Researcher: A tryptophan beside an arginine marks one edge of this site on a winged helix-turn-helix transcriptional regulator from the Cyanobacteriota/Melainabacteria group.

The target sequence is: MSQDALNCCLPEQARPPAFPAGLGAAAALFKALGDEVRLKLLHLVSNQEVCVCDLVDVLDMAQGTLSHHLGVLQGAGLVTARKQGRWNYYRATDLARQPLAALHPAAESAGSVPA

The starting antibody Fv, numbered sequentially along each chain, is: VH: QVQLQQSGADLVRPGASVKLSCTASGFPLYVYAMHWVKQRPEQGLEWIGRIGAIVDSTKYAPKFQDKATLTADTSSNTAYLQLSSLTSEDTAVYYCGRGMVIDSWGQGTTLTVSS VL: DIVMTQSQKLMSTSVGDRVSITCKASQIVDDDVAWYQQKPGQSPKPLIYLADTRHTGVPDRFTGSGSGTDFTLTINNVQSDDLADYFCLQYYQFPYTFGAGTKLELK

Computed backbone of the complex, before any changes:
Amino acid sequence: MSQDALNCCLPEQARPPAFPAGLGAAAALFKALGDEVRLKLLHLVSNQEVCVCDLVDVLDMAQGTLSHHLGVLQGAGLVTARKQGRWNYYRATDLARQPLAALHPAAESAGSVPA
Amino acid sequence: QVQLQQSGADLVRPGASVKLSCTASGFPLYVYAMHWVKQRPEQGLEWIGRIGAIVDSTKYAPKFQDKATLTADTSSNTAYLQLSSLTSEDTAVYYCGRGMVIDSWGQGTTLTVSS
Amino acid sequence: DIVMTQSQKLMSTSVGDRVSITCKASQIVDDDVAWYQQKPGQSPKPLIYLADTRHTGVPDRFTGSGSGTDFTLTINNVQSDDLADYFCLQYYQFPYTFGAGTKLELK
Repeated sequence: MSQDALNCCLPEQARPPAFPAGLGAAAALFKALGDEVRLKLLHLVSNQEVCVCDLVDVLDMAQGTLSHHLGVLQGAGLVTARKQGRWNYYRATDLARQPLAALHPAAESAGSVPA
Repeated sequence: QVQLQQSGADLVRPGASVKLSCTASGFPLYVYAMHWVKQRPEQGLEWIGRIGAIVDSTKYAPKFQDKATLTADTSSNTAYLQLSSLTSEDTAVYYCGRGMVIDSWGQGTTLTVSS
Repeated sequence: DIVMTQSQKLMSTSVGDRVSITCKASQIVDDDVAWYQQKPGQSPKPLIYLADTRHTGVPDRFTGSGSGTDFTLTINNVQSDDLADYFCLQYYQFPYTFGAGTKLELK
């Protein structure tokens, strides 16, 4: 996209647009969501607390790989962990509500509408 | 409450195929891998295999590789065990079970293979 | 395949006693062992996972112990309701394998 469309207006009225606060945090959030494995993980823990053991099993992935992805989601505030014994249990946070809703409208319409 | 409801008892002839079902309630099937276990009085409990529904991943015990087919239908919250080329050796009770540590079991389905 | 050996097939005991049911793996399985109780005509009921962690709702008189290859299910203060078969399971690697079971009966 060319940037030439806006260069014609220079006087004191030509102020830079005001950006919303928190775009850096938002960019980090979208980067955390921009991975198929992390979207699957977020979906799996959306309505219940799930043990990492079951996530390893149901996704058929190495625990180290899943721990990395869960760490990225946790760092973005999208999941929380609770430790019980030697195992961690994960669930989605309230911050994940909007991204999860975006996954459901399109998939739910496609899945619930007869062919 | 978590429940696994299995299909009713079946009496079949040698050489036929049968498809046993296991319907989950109280949780979405795709969150957990589903296991199938065979029980005969003199042979004890034998693990047949498991299926991870969200990634369509299956694992089979070697002795069941050519006997059993595991499938799942997340829209009906139901897992299936298909057994082919039935013989008297397939007469048993078959259980479904939820999760890596198999923390919930169905009530069992009795299959009788008799000429 | 990993063989899980329960050396005693049948154990007789009395109410109030302490009973130990053993399970030996043919190779190291870390602590990936579970224990199940099964009564006649019923499906297995989960008792213990991770060798020593009780499932929710399991009375604390049931304890699991061991790691590596040697595992024990201990029932303290045996009750008449504990009459059942007890099975160990290794879930360390595929294929999962069960012990042959130990039947507990009351005198």

How do they meet?

Modeller: The light chain meets that pair, target Trp87 and Arg86. The heavy chain covers helical target residues including His43, Leu44, Cys53, Asp54 and Asp57. All structures and binding effects here are computed rather than measured, and may be mistaken.

Researcher: What comes of heavy-chain M100K with light-chain L50W+D52E?

Modeller: Predicted binding is stronger, and this becomes the template, the design that further mutations build on. In CDR-H3, Lys100 lies against target Cys53 and Asp57 as methionine does, keeping the backbone hydrogen bond to Asp54 but not to Asp57. Light-chain Trp50 gives up leucine's backbone bond to target Arg86 but spreads across Cys53, Arg86 and Trp87, while light-chain Glu52 loses the Arg86 salt bridge. The broad indole ring may outweigh these losses, though its effect is not isolated.

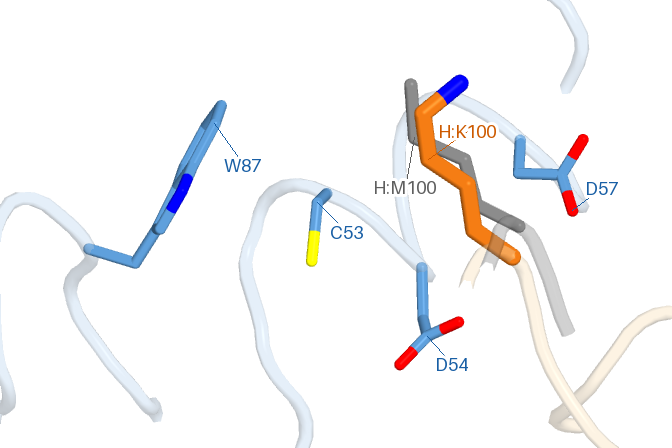
Heavy-chain M100K near target Cys53, Asp54, Asp57 and Trp87, with the old side chain gray, the new one orange and target residues blue. Dashes in these pictures mark polar contacts in a single prediction; only those that persist from model to model count as bonds in the text.

Researcher: And light-chain T56D+Y91I?

Modeller: Predicted binding is improved, and both mutations are carried forward. Neither position makes lasting contact with the target, before or after. Heavy-chain Arg50 regains a salt bridge to target Asp60, so the benefit may be indirect.

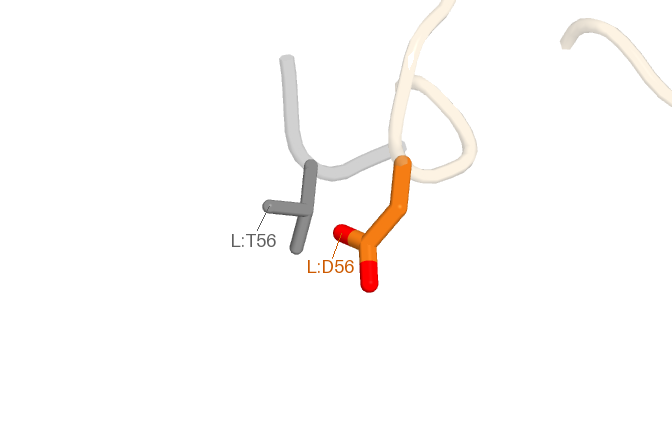
Light-chain T56D, with no target residue close enough to draw.

Researcher: What about heavy-chain A33Y+R50H with light-chain T53Q?

Modeller: That variant is far less likely to bind, by the model, and has no reliable placement. In the template, heavy-chain Ala33 rests against target Asp57, and heavy-chain Arg50 pairs with Asp57 and Asp60. Tyrosine may crowd this acidic patch while histidine removes most of the complementary charge. Light-chain Thr53 only grazes target Gln84.

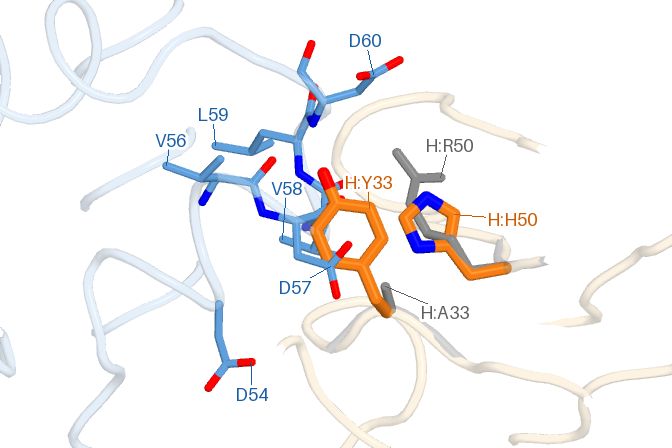
Heavy-chain A33Y+R50H overlaid on the template pose, near target Asp54, Asp57 and Asp60.

Researcher: How does heavy-chain G52A+K100A with light-chain W50L fare?

Modeller: It is predicted to bind much worse. Heavy-chain Ala52 sits more fully against target Val58, and heavy-chain Ala100 retains lysine's contacts. However, light-chain Leu50 lacks tryptophan's reach to target Cys53, the pose moves, and light-chain Asp32 loses a salt bridge to target Arg86. Those losses may outweigh the added packing.

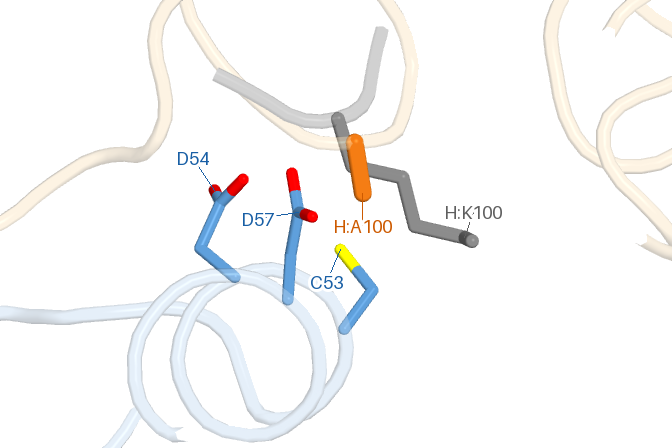
Heavy-chain K100A beside target Cys53, Asp54 and Asp57.

Researcher: Suppose the step is heavy-chain K100M with light-chain D31E+W50L.

Modeller: Predicted binding is much weaker. Heavy-chain Met100 adds contact with target Trp87, but light-chain Leu50 again misses Cys53, and light-chain Glu31 touches target Arg86 without aspartate's salt bridge. Heavy-chain Asp103 also comes near target Asp54, a potentially repulsive pairing.

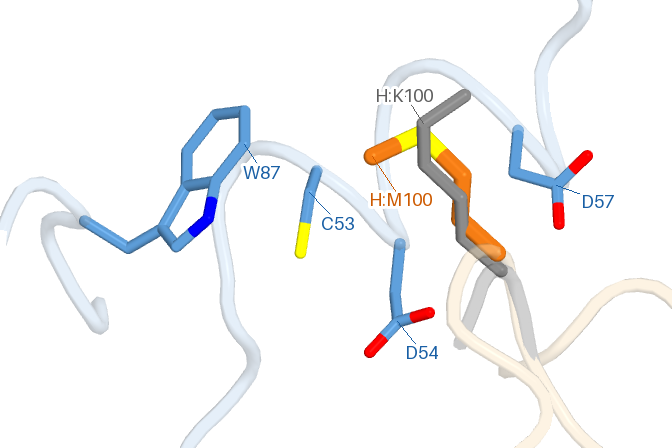
Heavy-chain K100M with target Cys53, Asp54, Asp57 and Trp87.

Researcher: What happens with heavy-chain G52I+V55T and light-chain Y49T?

Modeller: The step is computed to be favorable and gives the new template. In CDR-H2, Ile52 settles against target Val58, which glycine hardly reaches, a plausible hydrophobic gain. Heavy-chain Thr55 loses valine's contact with target Leu59, and light-chain Thr49, in the framework, loses faint contacts with target Gln84 and Tyr89.

The antibody also repositions. Light-chain Asp56 now hydrogen-bonds to target Gln84, while target Asp57 loses packing from heavy-chain Ala33 and hydrogen bonds from heavy-chain His35 and Arg50. No single mutation can take the credit.

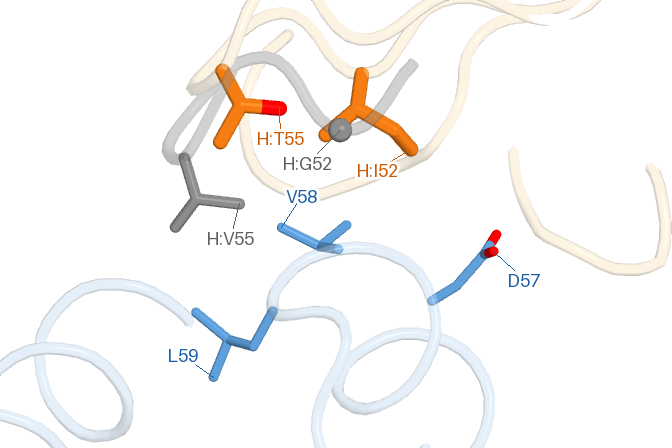
Heavy-chain G52I+V55T beside target Asp57, Val58 and Leu59.

Researcher: And heavy-chain F27L+P28L+Y30V, in CDR-H1?

Modeller: Predicted binding is sharply reduced. Heavy-chain Tyr30 hydrogen-bonds to target His43 and lies against His43 and Leu44, whereas valine merely brushes Leu44 and Val58. Losing that ring and hydroxyl probably costs more than heavy-chain Leu28 gains against target Asn47. Heavy-chain position 27 stays peripheral, and light-chain Asp31 loses its packing against target Arg86.

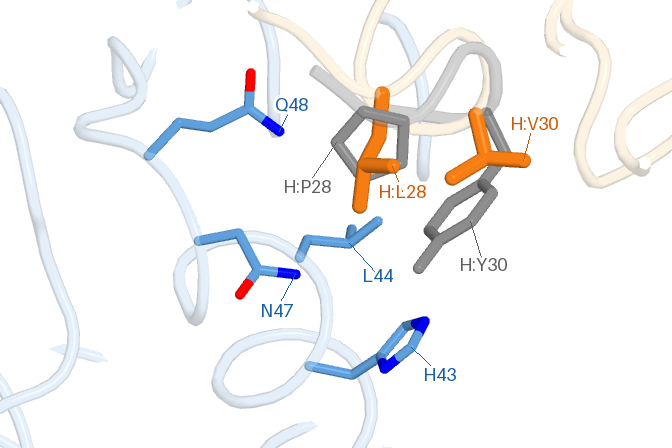
Heavy-chain P28L+Y30V near target His43, Leu44, Asn47 and Gln48.

Researcher: What does heavy-chain F27T+K100W with light-chain D32E do?

Modeller: It is computed to be strongly unfavorable. Yet heavy-chain Trp100 adds contact with target Val56, heavy-chain Thr27 meets target Gln48 more fully, and light-chain Thr53 reaches target Gly85. Light-chain Glu32 loses only a faint touch on target Arg86. The contacts do not explain the result, though removing lysine's charge near the target's aspartates may matter.

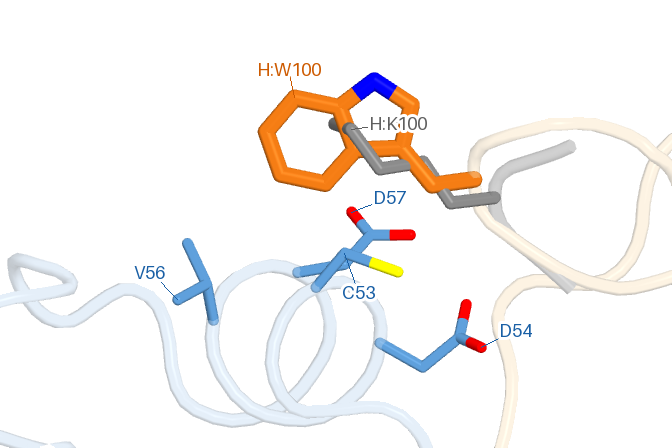
Heavy-chain K100W among target Cys53, Asp54, Val56 and Asp57.

Researcher: How about heavy-chain V31Q+G99K+K100N?

Modeller: By the model, binding is much less likely, and the new contacts are uncertain. The template has heavy-chain Val31 against target Gln48 and Val50, and heavy-chain Gly99 and Lys100 beside target Asp54. Moving the lysine back one position may crowd CDR-H3, while glutamine may suit target Val50 less than valine does.

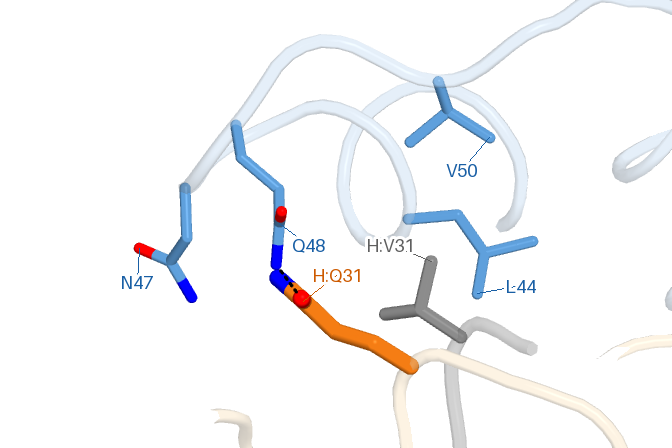
Heavy-chain V31Q with target Leu44, Asn47, Gln48 and Val50.

Researcher: And heavy-chain P28I+Y32S+I54L?

Modeller: Predicted binding is weaker. Heavy-chain Ser32 still touches target Asp54 but loses tyrosine's hydrogen bond to the target Glu49 backbone, presumably for lack of reach. Heavy-chain Ile28 gains contact with target Asn47 and a backbone bond to Gln48, and heavy-chain Leu54 leans on target Val58, apparently without compensating.

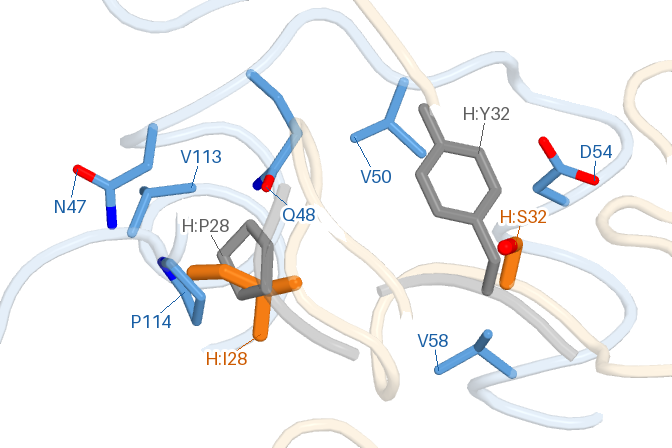
Heavy-chain P28I+Y32S near target Asn47, Gln48, Val50 and Asp54.

Researcher: What follows from heavy-chain F27M+G99I with light-chain D31E?

Modeller: The variant is predicted to bind far worse, with no dependable pose. Heavy-chain Phe27 and Gly99 only skim target Gln48 and Asp54, respectively, so they may matter more for loop shape. Lengthening light-chain Asp31 could also disturb its salt bridge to target Arg86.

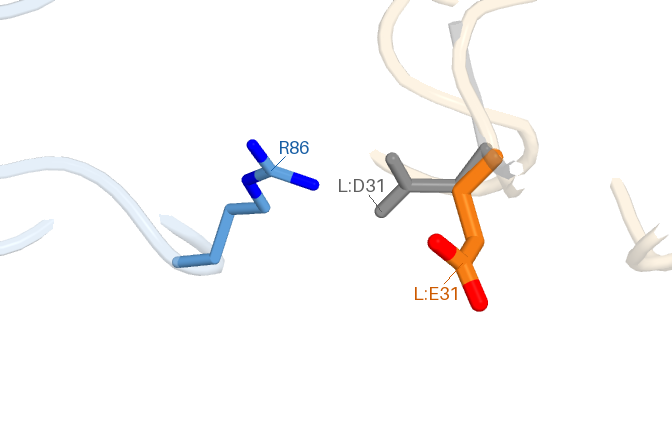
Light-chain D31E overlaid on the template pose beside target Arg86.

Researcher: What about just heavy-chain F27A+G99N?

Modeller: Predicted binding is again greatly reduced, and the complex cannot be placed with confidence. Changing only these marginal contacts is therefore enough. Phenylalanine may support CDR-H1, or glycine may permit a tight CDR-H3 turn, but their effects are not separated.

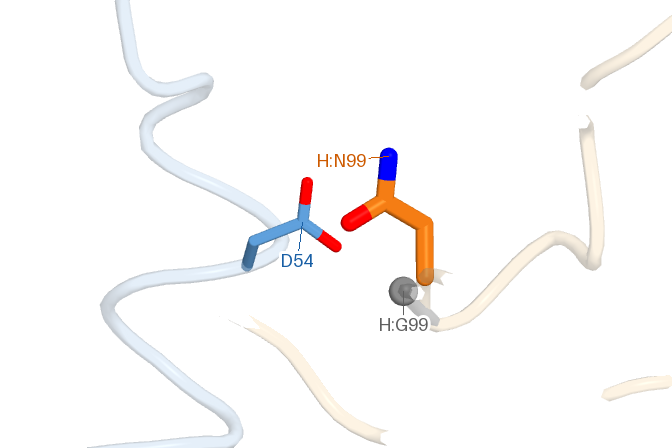
Heavy-chain G99N next to target Asp54.

Researcher: How does heavy-chain Y32F+I52L+K100R compare?

Modeller: Predicted binding is essentially unchanged, so the template stays. Heavy-chain Phe32 loses the bond to target Glu49, but its ring meets Gln48, Val50 and Asp54. Heavy-chain Arg100 trades contact with target Cys53 for a salt bridge to Asp57. Heavy-chain Leu52 turns to target Asp57, leaving heavy-chain Ile54 to cover target Val58. These conservative exchanges seem to balance.

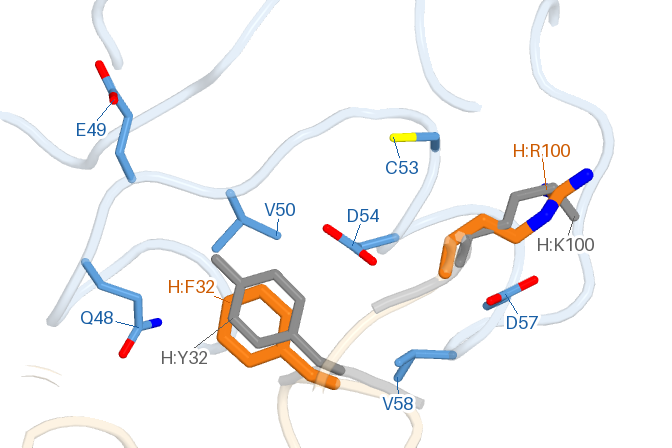
Heavy-chain Y32F+K100R with target Gln48, Glu49, Val50, Cys53, Asp54 and Asp57.

Researcher: And heavy-chain Y32G+K100Y?

Modeller: This pair is computed to be highly unfavorable and yields no trustworthy arrangement. Glycine removes the side chain that reaches target Glu49 and Asp54, while tyrosine replaces a flexible cation with a neutral ring near target Asp57. Either could be responsible.

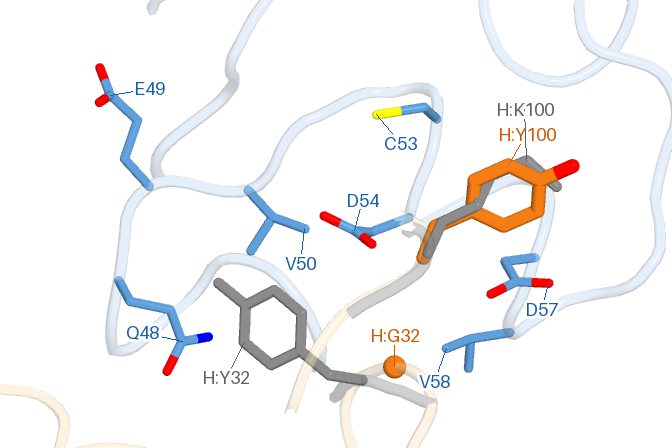
Heavy-chain Y32G+K100Y overlaid on the template pose, near target Glu49, Cys53, Asp54 and Asp57.

Researcher: What of heavy-chain Y32T+K100R with light-chain W50F?

Modeller: Predicted binding is far weaker. Heavy-chain Thr32 hydrogen-bonds to target Asp54 instead of Glu49. Heavy-chain Arg100 keeps only its backbone bond to Asp54, so its salt bridge seems to depend on its neighbors. The smaller light-chain Phe50 retains target Trp87 but not Cys53 or Arg86. Heavy-chain Ile52 gains contact with target Asp57, while heavy-chain Tyr30 loses its bond to target His43.

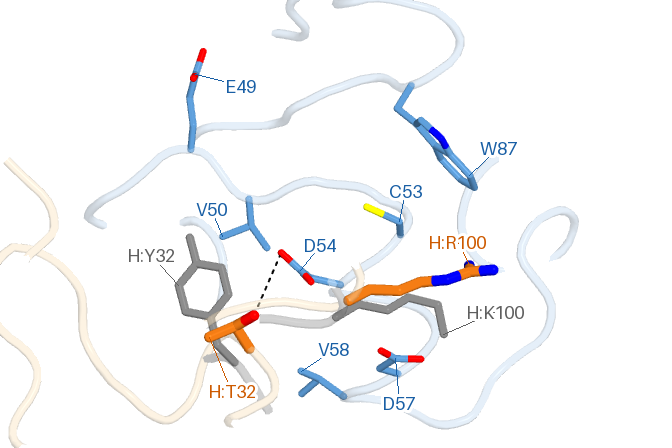
Heavy-chain Y32T+K100R among target Glu49, Cys53, Asp54, Asp57 and Trp87.

Researcher: And heavy-chain V31F+Y32R?

Modeller: It is much less likely to bind, by the model, and no credible pose emerges. Phenylalanine may be too bulky for valine's place against target Gln48 and Val50. Arginine, although opposite in charge to target Glu49 and Asp54, may not reproduce tyrosine's fit there.

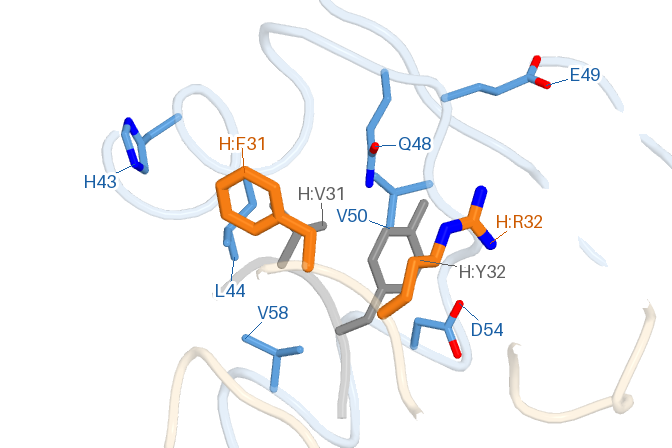
Heavy-chain V31F+Y32R near target Gln48, Glu49, Val50 and Asp54.

Researcher: Which design comes out best overall?

Modeller: The template from the sixth step, carrying heavy-chain G52I+V55T+M100K and light-chain Y49T+L50W+D52E+T56D+Y91I. It is predicted to bind far better than the start, with a confidently modelled interface.

Its sequence is: VH: QVQLQQSGADLVRPGASVKLSCTASGFPLYVYAMHWVKQRPEQGLEWIGRIIAITDSTKYAPKFQDKATLTADTSSNTAYLQLSSLTSEDTAVYYCGRGKVIDSWGQGTTLTVSS VL: DIVMTQSQKLMSTSVGDRVSITCKASQIVDDDVAWYQQKPGQSPKPLITWAETRHDGVPDRFTGSGSGTDFTLTINNVQSDDLADYFCLQIYQFPYTFGAGTKLELK

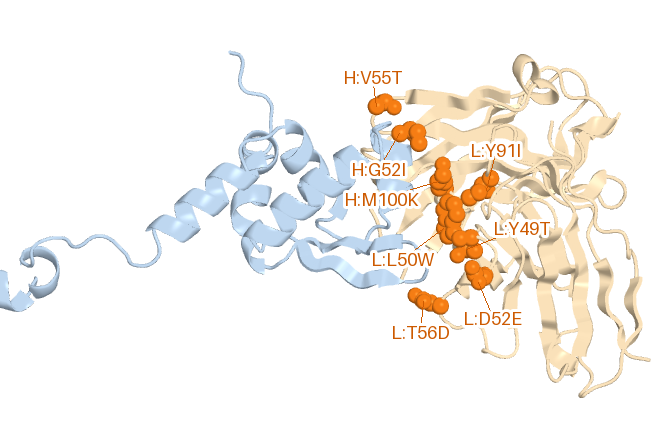
The whole final complex, with the target pale blue, the binder pale orange and side chains that differ from the start as orange spheres.

Researcher: So what does this target want from a binder?

Modeller: On the heavy chain, the predictions favor Tyr30 against target His43 and Leu44, compact Val31 against target Gln48 and Val50, and an aromatic ring at position 32 beside target Asp54. They also favor an aliphatic residue such as heavy-chain Ile52 over target Val58, and a long cation at heavy-chain position 100, lying by target Asp57 with its backbone bonded to Asp54.

On the light chain, they favor Trp50 spanning target Cys53, Arg86 and Trp87, Asp31 paired with target Arg86, and Asp56 bonded to target Gln84.

Because the mutations come in groups, these preferences are inferences. The predictions argue against shrinking light-chain Trp50, lengthening light-chain Asp31, removing the rings at heavy-chain positions 30 and 32, neutralizing heavy-chain Lys100, or replacing heavy-chain Phe27 and Gly99 together, however little that pair touches the target.